# Mutating a minibinder against a bacterial DUF2000 domain-containing protein

The target is a bacterial DUF2000 domain-containing protein.

Target sequence: MPDDPLTPPFSTKIAVLVRDDLASWQRLNVTAFLVSGLTAAHPELVGDAYQDADGRKYLSLLGVPILVFEGSAATLRAARSRALLRDLPLAIYTRDMFGTGHDAANRATVATVAGEALDLVGLALHGPKNAVDKILKGSHLHP

Starting binder sequence: SNMTPEQIREMIRELQQIYRELLSDIRSDQREKAQTGSKDRAKQLEEWIQENKVLAQRVSDKIQKLRQ

Predicted complex (target, then binder):
């Protein structure tokens, strides 16, 4: 978030959309993994390291707000379609990925399914504010 | 990929809904562009209109391919 009143606000936003039939811990877990993909794709959004009053330093975080939404299976499917039509990179998480033990198996579960047939349980994106809002039609802010 | 006929019909319904949304957004942006006195706002709206026209054509093309 810009702190200088002369700096215009961000024209882009970060949104995470999780499936509304997940358990609470699953929603938290999926959100954490999806944000890791966004961070890797957008390292320029990472802020400075934190420092406490004693001078101890802590790892940086993303320097922009992350909004988390929830929606139905159909809502996630449409959001994927809208993002792909706009050529916006997506991080995705599928239900099959809960059943694996490691990264290579996760990749295999996705690679064997047509994109339209994926059982999406989460997705995340960064993009122009107007585009992200349109992509998220049908969702609502996570309680 | 090989979708069932039911999956194809569901995808077409989804794409048709997205197409209608894009057209509605274009019409809304055209109306606002005709009403605004701001050159900056008019330029932004024109950019969105053109982007949405490209997206609408992509949706139309995808629907046609699924019907083949």

Every structure and every change in binding described here is a computational prediction, not an experimental observation.

## Step 1: N52->D

What happens when N52, on the starting binder's second helix, becomes aspartate?

The mutant outperforms the starting design in silico. N52 only grazes the target's R86, whereas D52 forms a salt bridge with the target's K134. Aspartate adds a negative charge with little change in size, which probably suits this basic patch. The gain comes even though binder D25 loses its own bridge to K134 and binder M3 loses contact with target E116. This design becomes the parent, the best so far and the basis for further mutations.

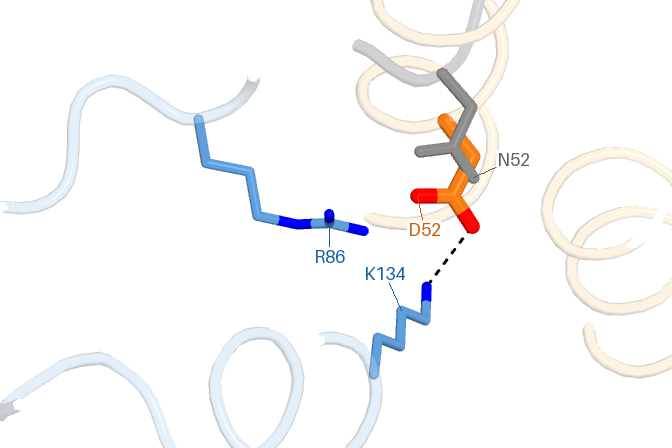
N52->D, with the old side chain in gray, the new one in orange, and target residues R86 and K134 in blue. Throughout, dashed lines are the polar contacts of just the one model drawn; some don't hold up in repeat predictions, and the text doesn't count them.

## Step 2: I18->E, D29->S and L55->Q

How does the binder fare with I18->E, D29->S and L55->Q together?

It underperforms the parent in silico by a wide margin, and the mutations are dropped. In the parent, binder I18 rests against target R82, binder L55 lies against target L85 and R86, and binder D29 skims target K134. The mutant cannot be placed reliably on the target, so its contacts are unknown. Making two hydrophobic contact residues polar is a plausible cause, but no single mutation can be blamed.

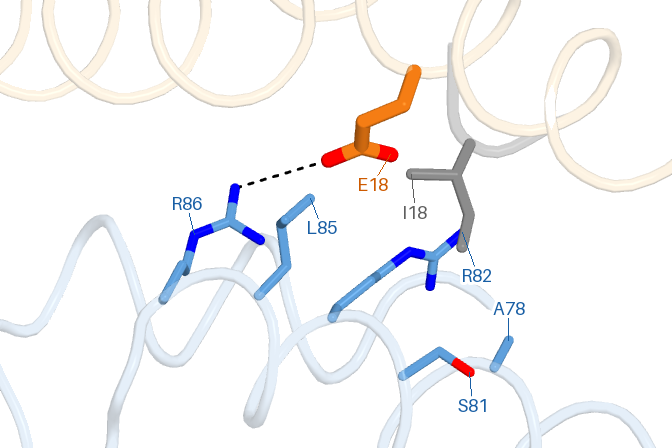
I18->E, shown with target residues A78, S81, R82, L85 and R86.

## Step 3: E14->W, D25->W and D52->Q

What follows from replacing three acidic binder residues through E14->W, D25->W and D52->Q?

The result underperforms in silico, so the parent stays. In the parent, binder E14 sits against target A78 and hydrogen bonds to its backbone and to target S81. Binder D25 and D52 form salt bridges with target K137 and K134, respectively.

The mutant docks differently: its W14 brushes target A111, its W25 leans on target H102, and its Q52 lightly meets target H102 and A105. The acids may together help hold the original orientation, although the added tryptophan bulk could also displace it.

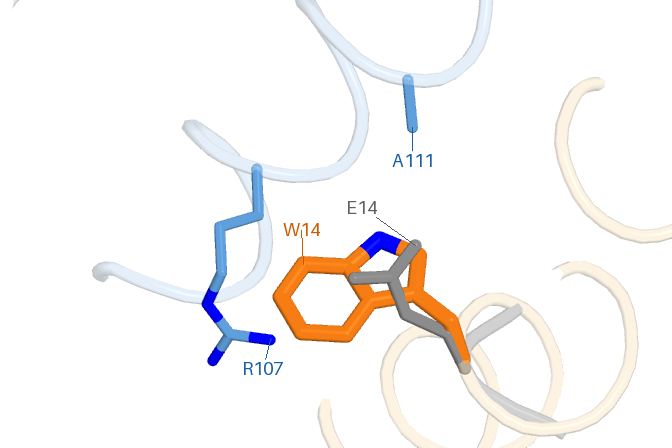
E14->W, with the old binder laid onto the new pose and target residues R107 and A111 drawn.

## Step 4: M11->Y

What does M11->Y, on the binder's first helix, do?

Tyrosine outperforms methionine in silico and joins D52 in the new parent. Both side chains lie against target E116. Elsewhere, binder M3 regains contact with E116, while binder E14 loses its hydrogen bond to the target's A78 backbone and binder R58 no longer rests on target L85. The broad, rigid ring may cover the surface around E116 better than a flexible methionine, but the contacts alone do not establish why it helps.

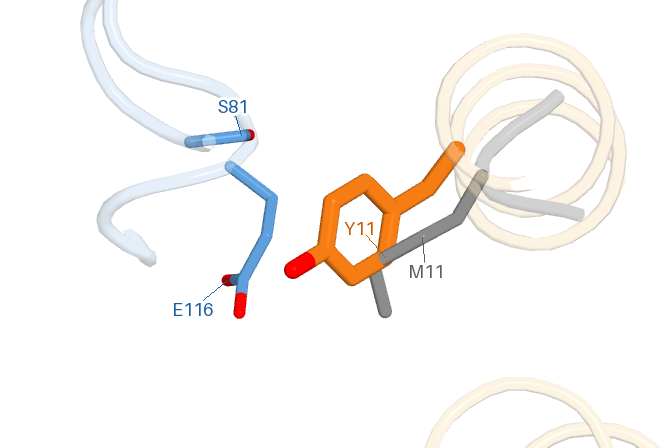
M11->Y, shown with target residues S81 and E116.

## Step 5: D29->L

Binder D29 lies at the edge of the interface; how does D29->L compare with the parent?

It underperforms in silico and is set aside. D29 makes only glancing contact with target K134, and L29 has no lasting partner. Meanwhile, K134 trades its salt bridge with binder D52 for one with binder D25. This reverses the exchange in step 1, suggesting that the D52 pairing is the more valuable and that a peripheral residue can influence it.

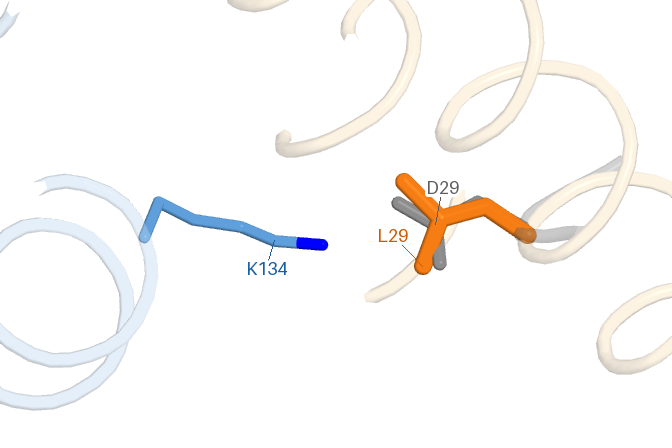
D29->L, shown with target residue K134.

## Step 6: E14->L, D29->L and L55->A

What if D29->L comes with E14->L and L55->A?

In silico, this combination greatly underperforms the parent, which is retained. Binder E14 lies against target R77 and A78 and hydrogen bonds to target S81; leucine, with no polar side-chain atoms, keeps only the A78 contact. Binder A55 scarcely reaches target L85, where L55 covers both L85 and R86. Binder L29 again has no steady partner.

Binder D25 also switches its salt bridge from target K137 to K134, and binder D52 gains one with target R86. Thinner contact on both helices may explain the loss, but this step cannot separate the mutations' effects.

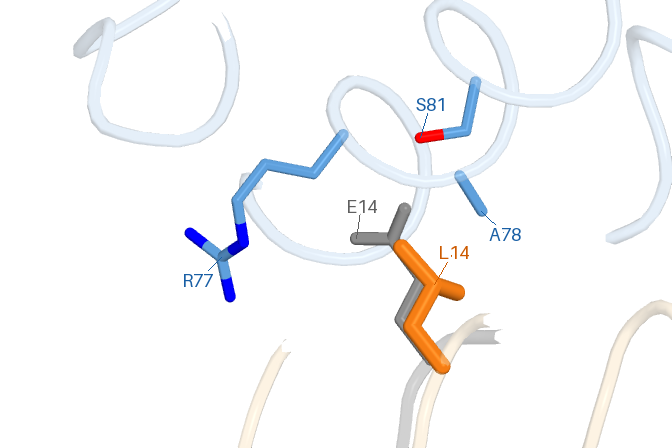
E14->L, shown with target residues R77, A78 and S81.

## Step 7: Y11->K

What is the effect of Y11->K, which puts a positive binder residue beside target E116?

Lysine underperforms tyrosine in silico by a large margin, so Y11 stays. Binder K11 keeps the contact with E116, adds a salt bridge to it, and hydrogen bonds to target S81. These contacts look favorable and do not explain the result. One possibility is that the new bonds fail to repay the cost of stripping water from a charged group and giving up the aromatic surface.

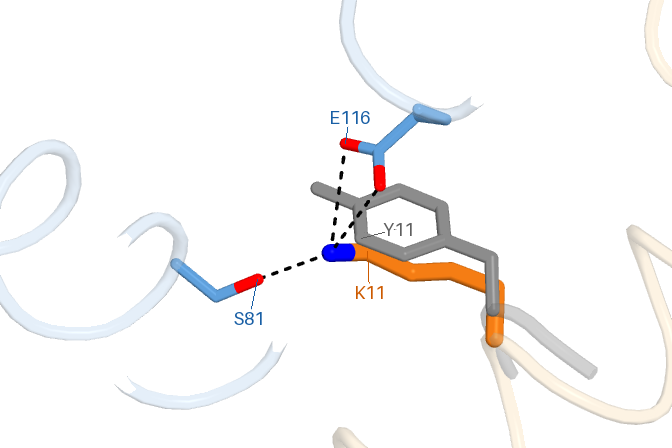
Y11->K, shown with target residues S81 and E116.

## Step 8: Y11->D, E14->L and L22->F

How do Y11->D, E14->L and L22->F, all on the binder's first helix, work out?

The trio underperforms the parent in silico and is not kept. Binder D11 still touches target E116 but brings a like charge close to it. Binder L14 lies against target R77 and A78 without the hydrogen bond to S81. Binder F22 settles against target R86, which L22 hardly reaches, while binder L55 loses contact with target L85. Repulsion and the missing hydrogen bond may outweigh the added packing, though their shares are unknown.

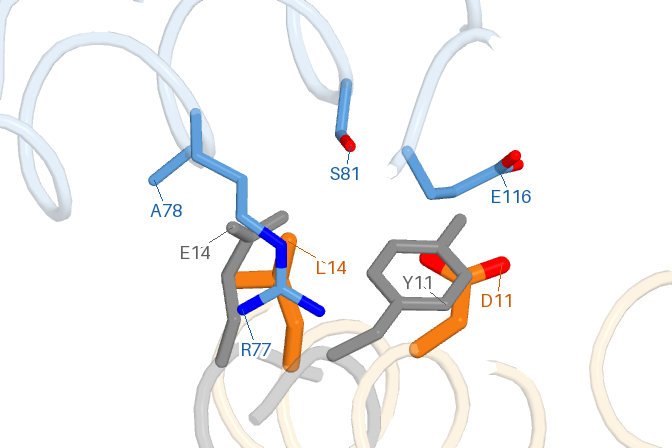
E14->L and Y11->D, shown with target residues R77, A78, S81 and E116.

## Step 9: D52->E

The binder mutation D52->E keeps the charge and adds a methylene group; what results?

The longer acid underperforms in silico, and the parent keeps D52. Aspartate forms a salt bridge with target K134, but glutamate finds no stable contact, and K134 pairs with binder D25 instead, as in step 5. Charge alone appears insufficient here: the shorter side chain probably holds its carboxylate where the lysine can meet it.

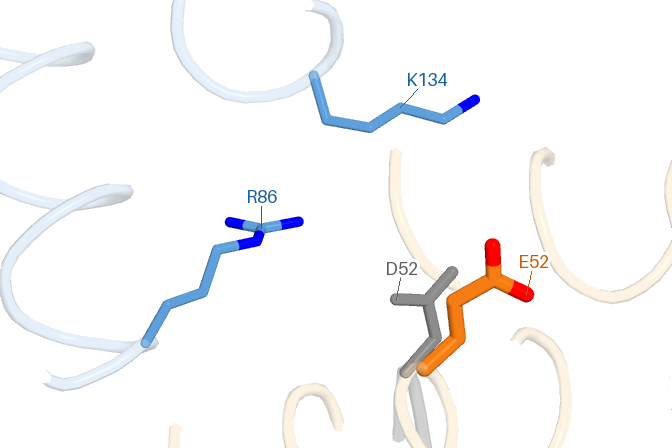
D52->E, shown with target residues R86 and K134.

## Step 10: D29->L, L55->A and V59->A

How does the binder respond to D29->L and L55->A combined with V59->A?

This design outperforms the parent in silico, and all three mutations are carried forward. Binder A55 and A59 both sit against target L85, although position 55 gives up its contact with target R86. Binder L29, like D29, just brushes target K134.

Binder D52 now bridges to R86 as well as K134, and binder E14 recovers its hydrogen bond to the target's A78 backbone. Binder D25 gains a salt bridge to K134 while losing its packing there and its bridge to target K137.

Smaller side chains may let the second helix settle around L85 and improve the polar pairings. Step 6 shares the same parent, D29->L and L55->A, so the contrast reflects keeping E14, adding V59->A, or both.

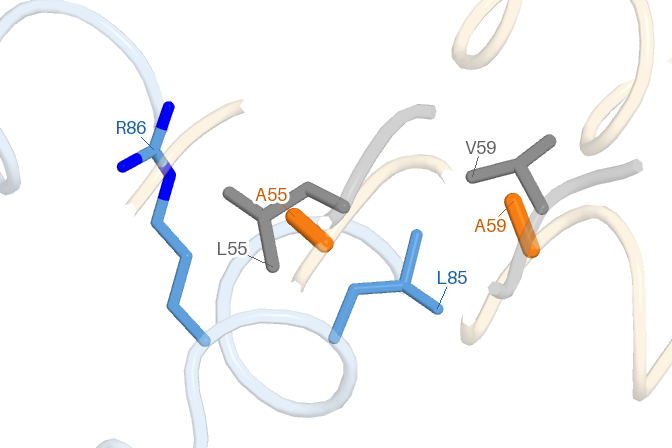
L55->A and V59->A, shown with target residues L85 and R86.

## Step 11: E14->Y

What comes of placing an aromatic ring at binder position 14 through E14->Y?

The mutant severely underperforms in silico, leaving the parent in place. Binder E14 fits against target R77 and A78 and hydrogen bonds to the A78 backbone and to S81. With tyrosine, no dependable bound arrangement emerges. Because this mutation comes alone, it is the clearest evidence that position 14 matters. The ring probably cannot reproduce glutamate's fit and hydrogen bonding.

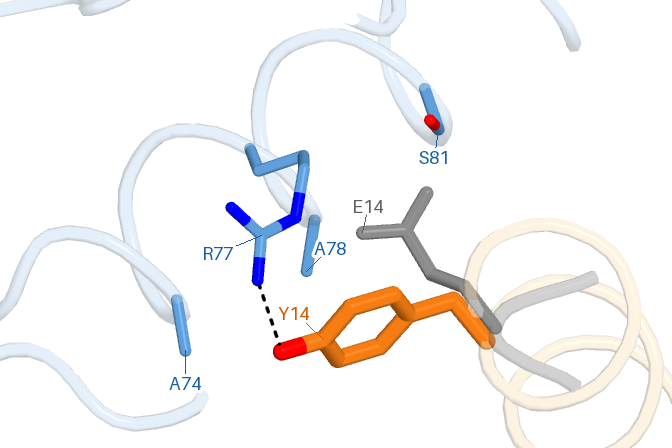
E14->Y, shown with target residues A74, R77, A78 and S81.

## Step 12: Y11->P

Where does the binder mutation Y11->P leave the design?

Proline underperforms tyrosine in silico and is discarded. P11 still touches target E116, but binder M3 no longer does. Proline offers less surface than tyrosine and lacks the backbone amide hydrogen used in helical hydrogen bonds, so it may both reduce packing and disturb the first helix.

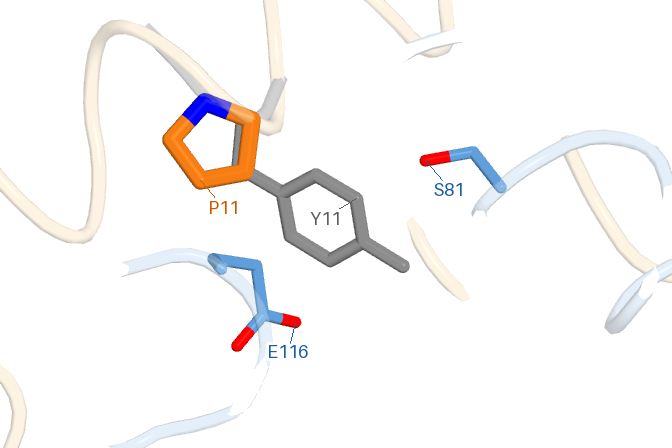
Y11->P, shown with target residues S81 and E116.

## Step 13: Y11->K

How does Y11->K behave now that the parent carries L29, A55 and A59?

Once again it heavily underperforms in silico, and Y11 is kept. Binder K11 touches target E116 as tyrosine does, adding a salt bridge to it and a hydrogen bond to target S81, but it also approaches the positive target R80. Binder E14 loses its packing against target A78 and comes near the negative E116. Binder M3 leaves E116, and binder D52 loses its bridge to target K134, against which binder D25 now rests. Repulsion may contribute, but step 7 shows a large loss without these extra changes.

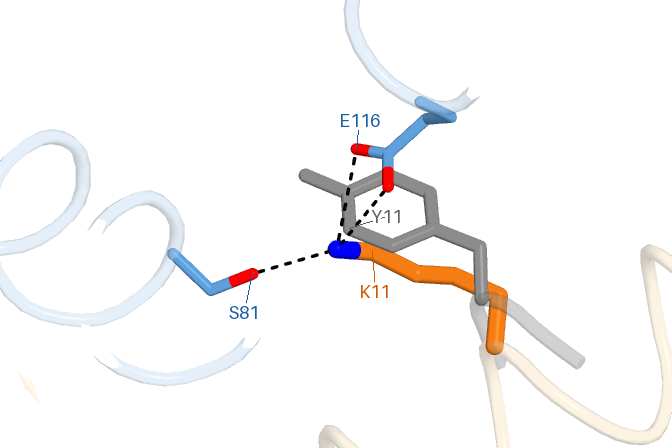
Y11->K, shown with target residues S81 and E116.

## Step 14: Y11->R

What about Y11->R, which gives the binder a longer side chain with a flat, charged tip?

Arginine also underperforms by a wide margin in silico, so the parent is unchanged. It retains tyrosine's contact with target E116 and, like lysine, adds a salt bridge there and a hydrogen bond to target S81 while lying near target R80. Other contacts hold steady, which points to a local cause. This site seems to prefer an uncharged side chain, even when a salt bridge is available.

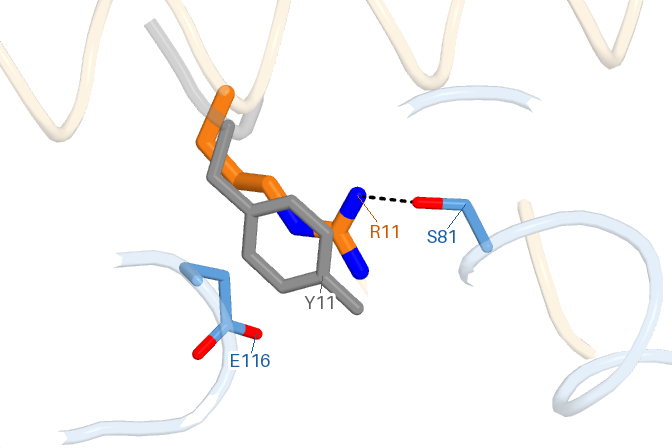
Y11->R, shown with target residues S81 and E116.

## Step 15: D25->E

What happens when D25->E lengthens an acid on the binder's first helix?

The variant underperforms the parent in silico, and D25 remains. Binder E25 preserves the salt bridge to target K134 and adds packing against it, so the contacts give no clear reason for the loss. The longer side chain may cost more to hold in position.

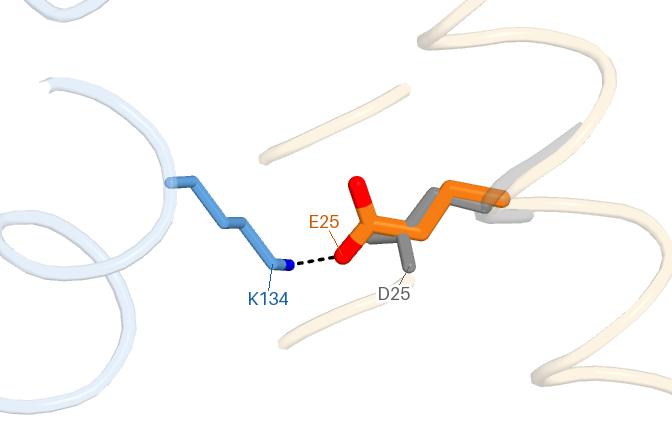
D25->E, shown with target residue K134.

## Step 16: K62->I

How does K62->I, on the binder's second helix, affect the design?

The two versions perform about equally in silico, and the parent is kept. Binder K62 forms a salt bridge with target E116 in the starting design but has no persistent contact in this parent. I62 only grazes target L85, so little appears to be lost or gained.

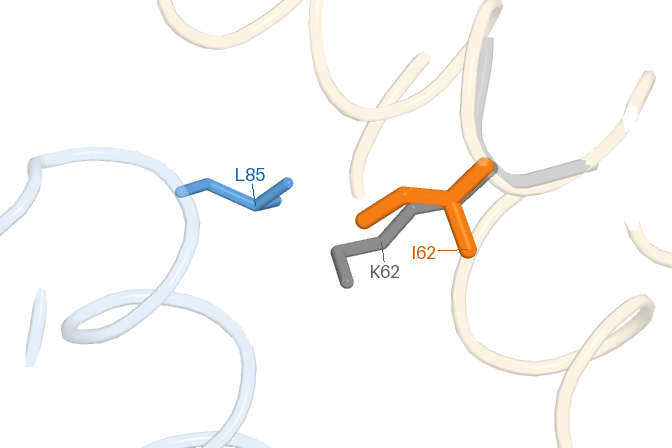
K62->I, shown with target residue L85.

## The final design and what the target wants

The best design comes from step 10 and far outperforms the start in silico. It carries M11->Y, D29->L, N52->D, L55->A and V59->A.

Final binder sequence: SNMTPEQIREYIRELQQIYRELLSDIRSLQREKAQTGSKDRAKQLEEWIQEDKVAAQRASDKIQKLRQ

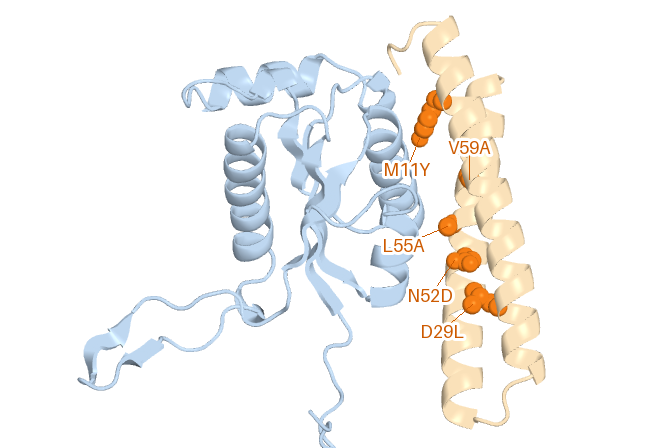
The final complex, with the target in pale blue, the binder in pale orange, and side chains that differ from the start as orange spheres.

On the binder's first helix, the predictions favor tyrosine at position 11 against target E116, and glutamate at 14 for hydrogen bonds to target S81 and the A78 backbone. At the target's basic patch they favor short acids: binder D25 pairs with K134, and binder D52 with both R86 and K134. Around target L85, they favor alanines at binder positions 55 and 59, at least when introduced together with L29.

The modelled interface also includes binder M3 against target E116, binder I18 and E21 at target R82, binder W48 against target N130, and binder R58 hydrogen bonding to the target's L85 backbone. None of these is tested alone.

The predictions disfavor positive charge or proline at binder position 11, tyrosine at 14, and longer acids at 25 or 52. Combined mutations offer weaker evidence against aspartate at 11, leucine or tryptophan at 14, and polar residues at 18 and 55. An added salt bridge does not guarantee better predicted binding, since the side chain must also suit its surroundings.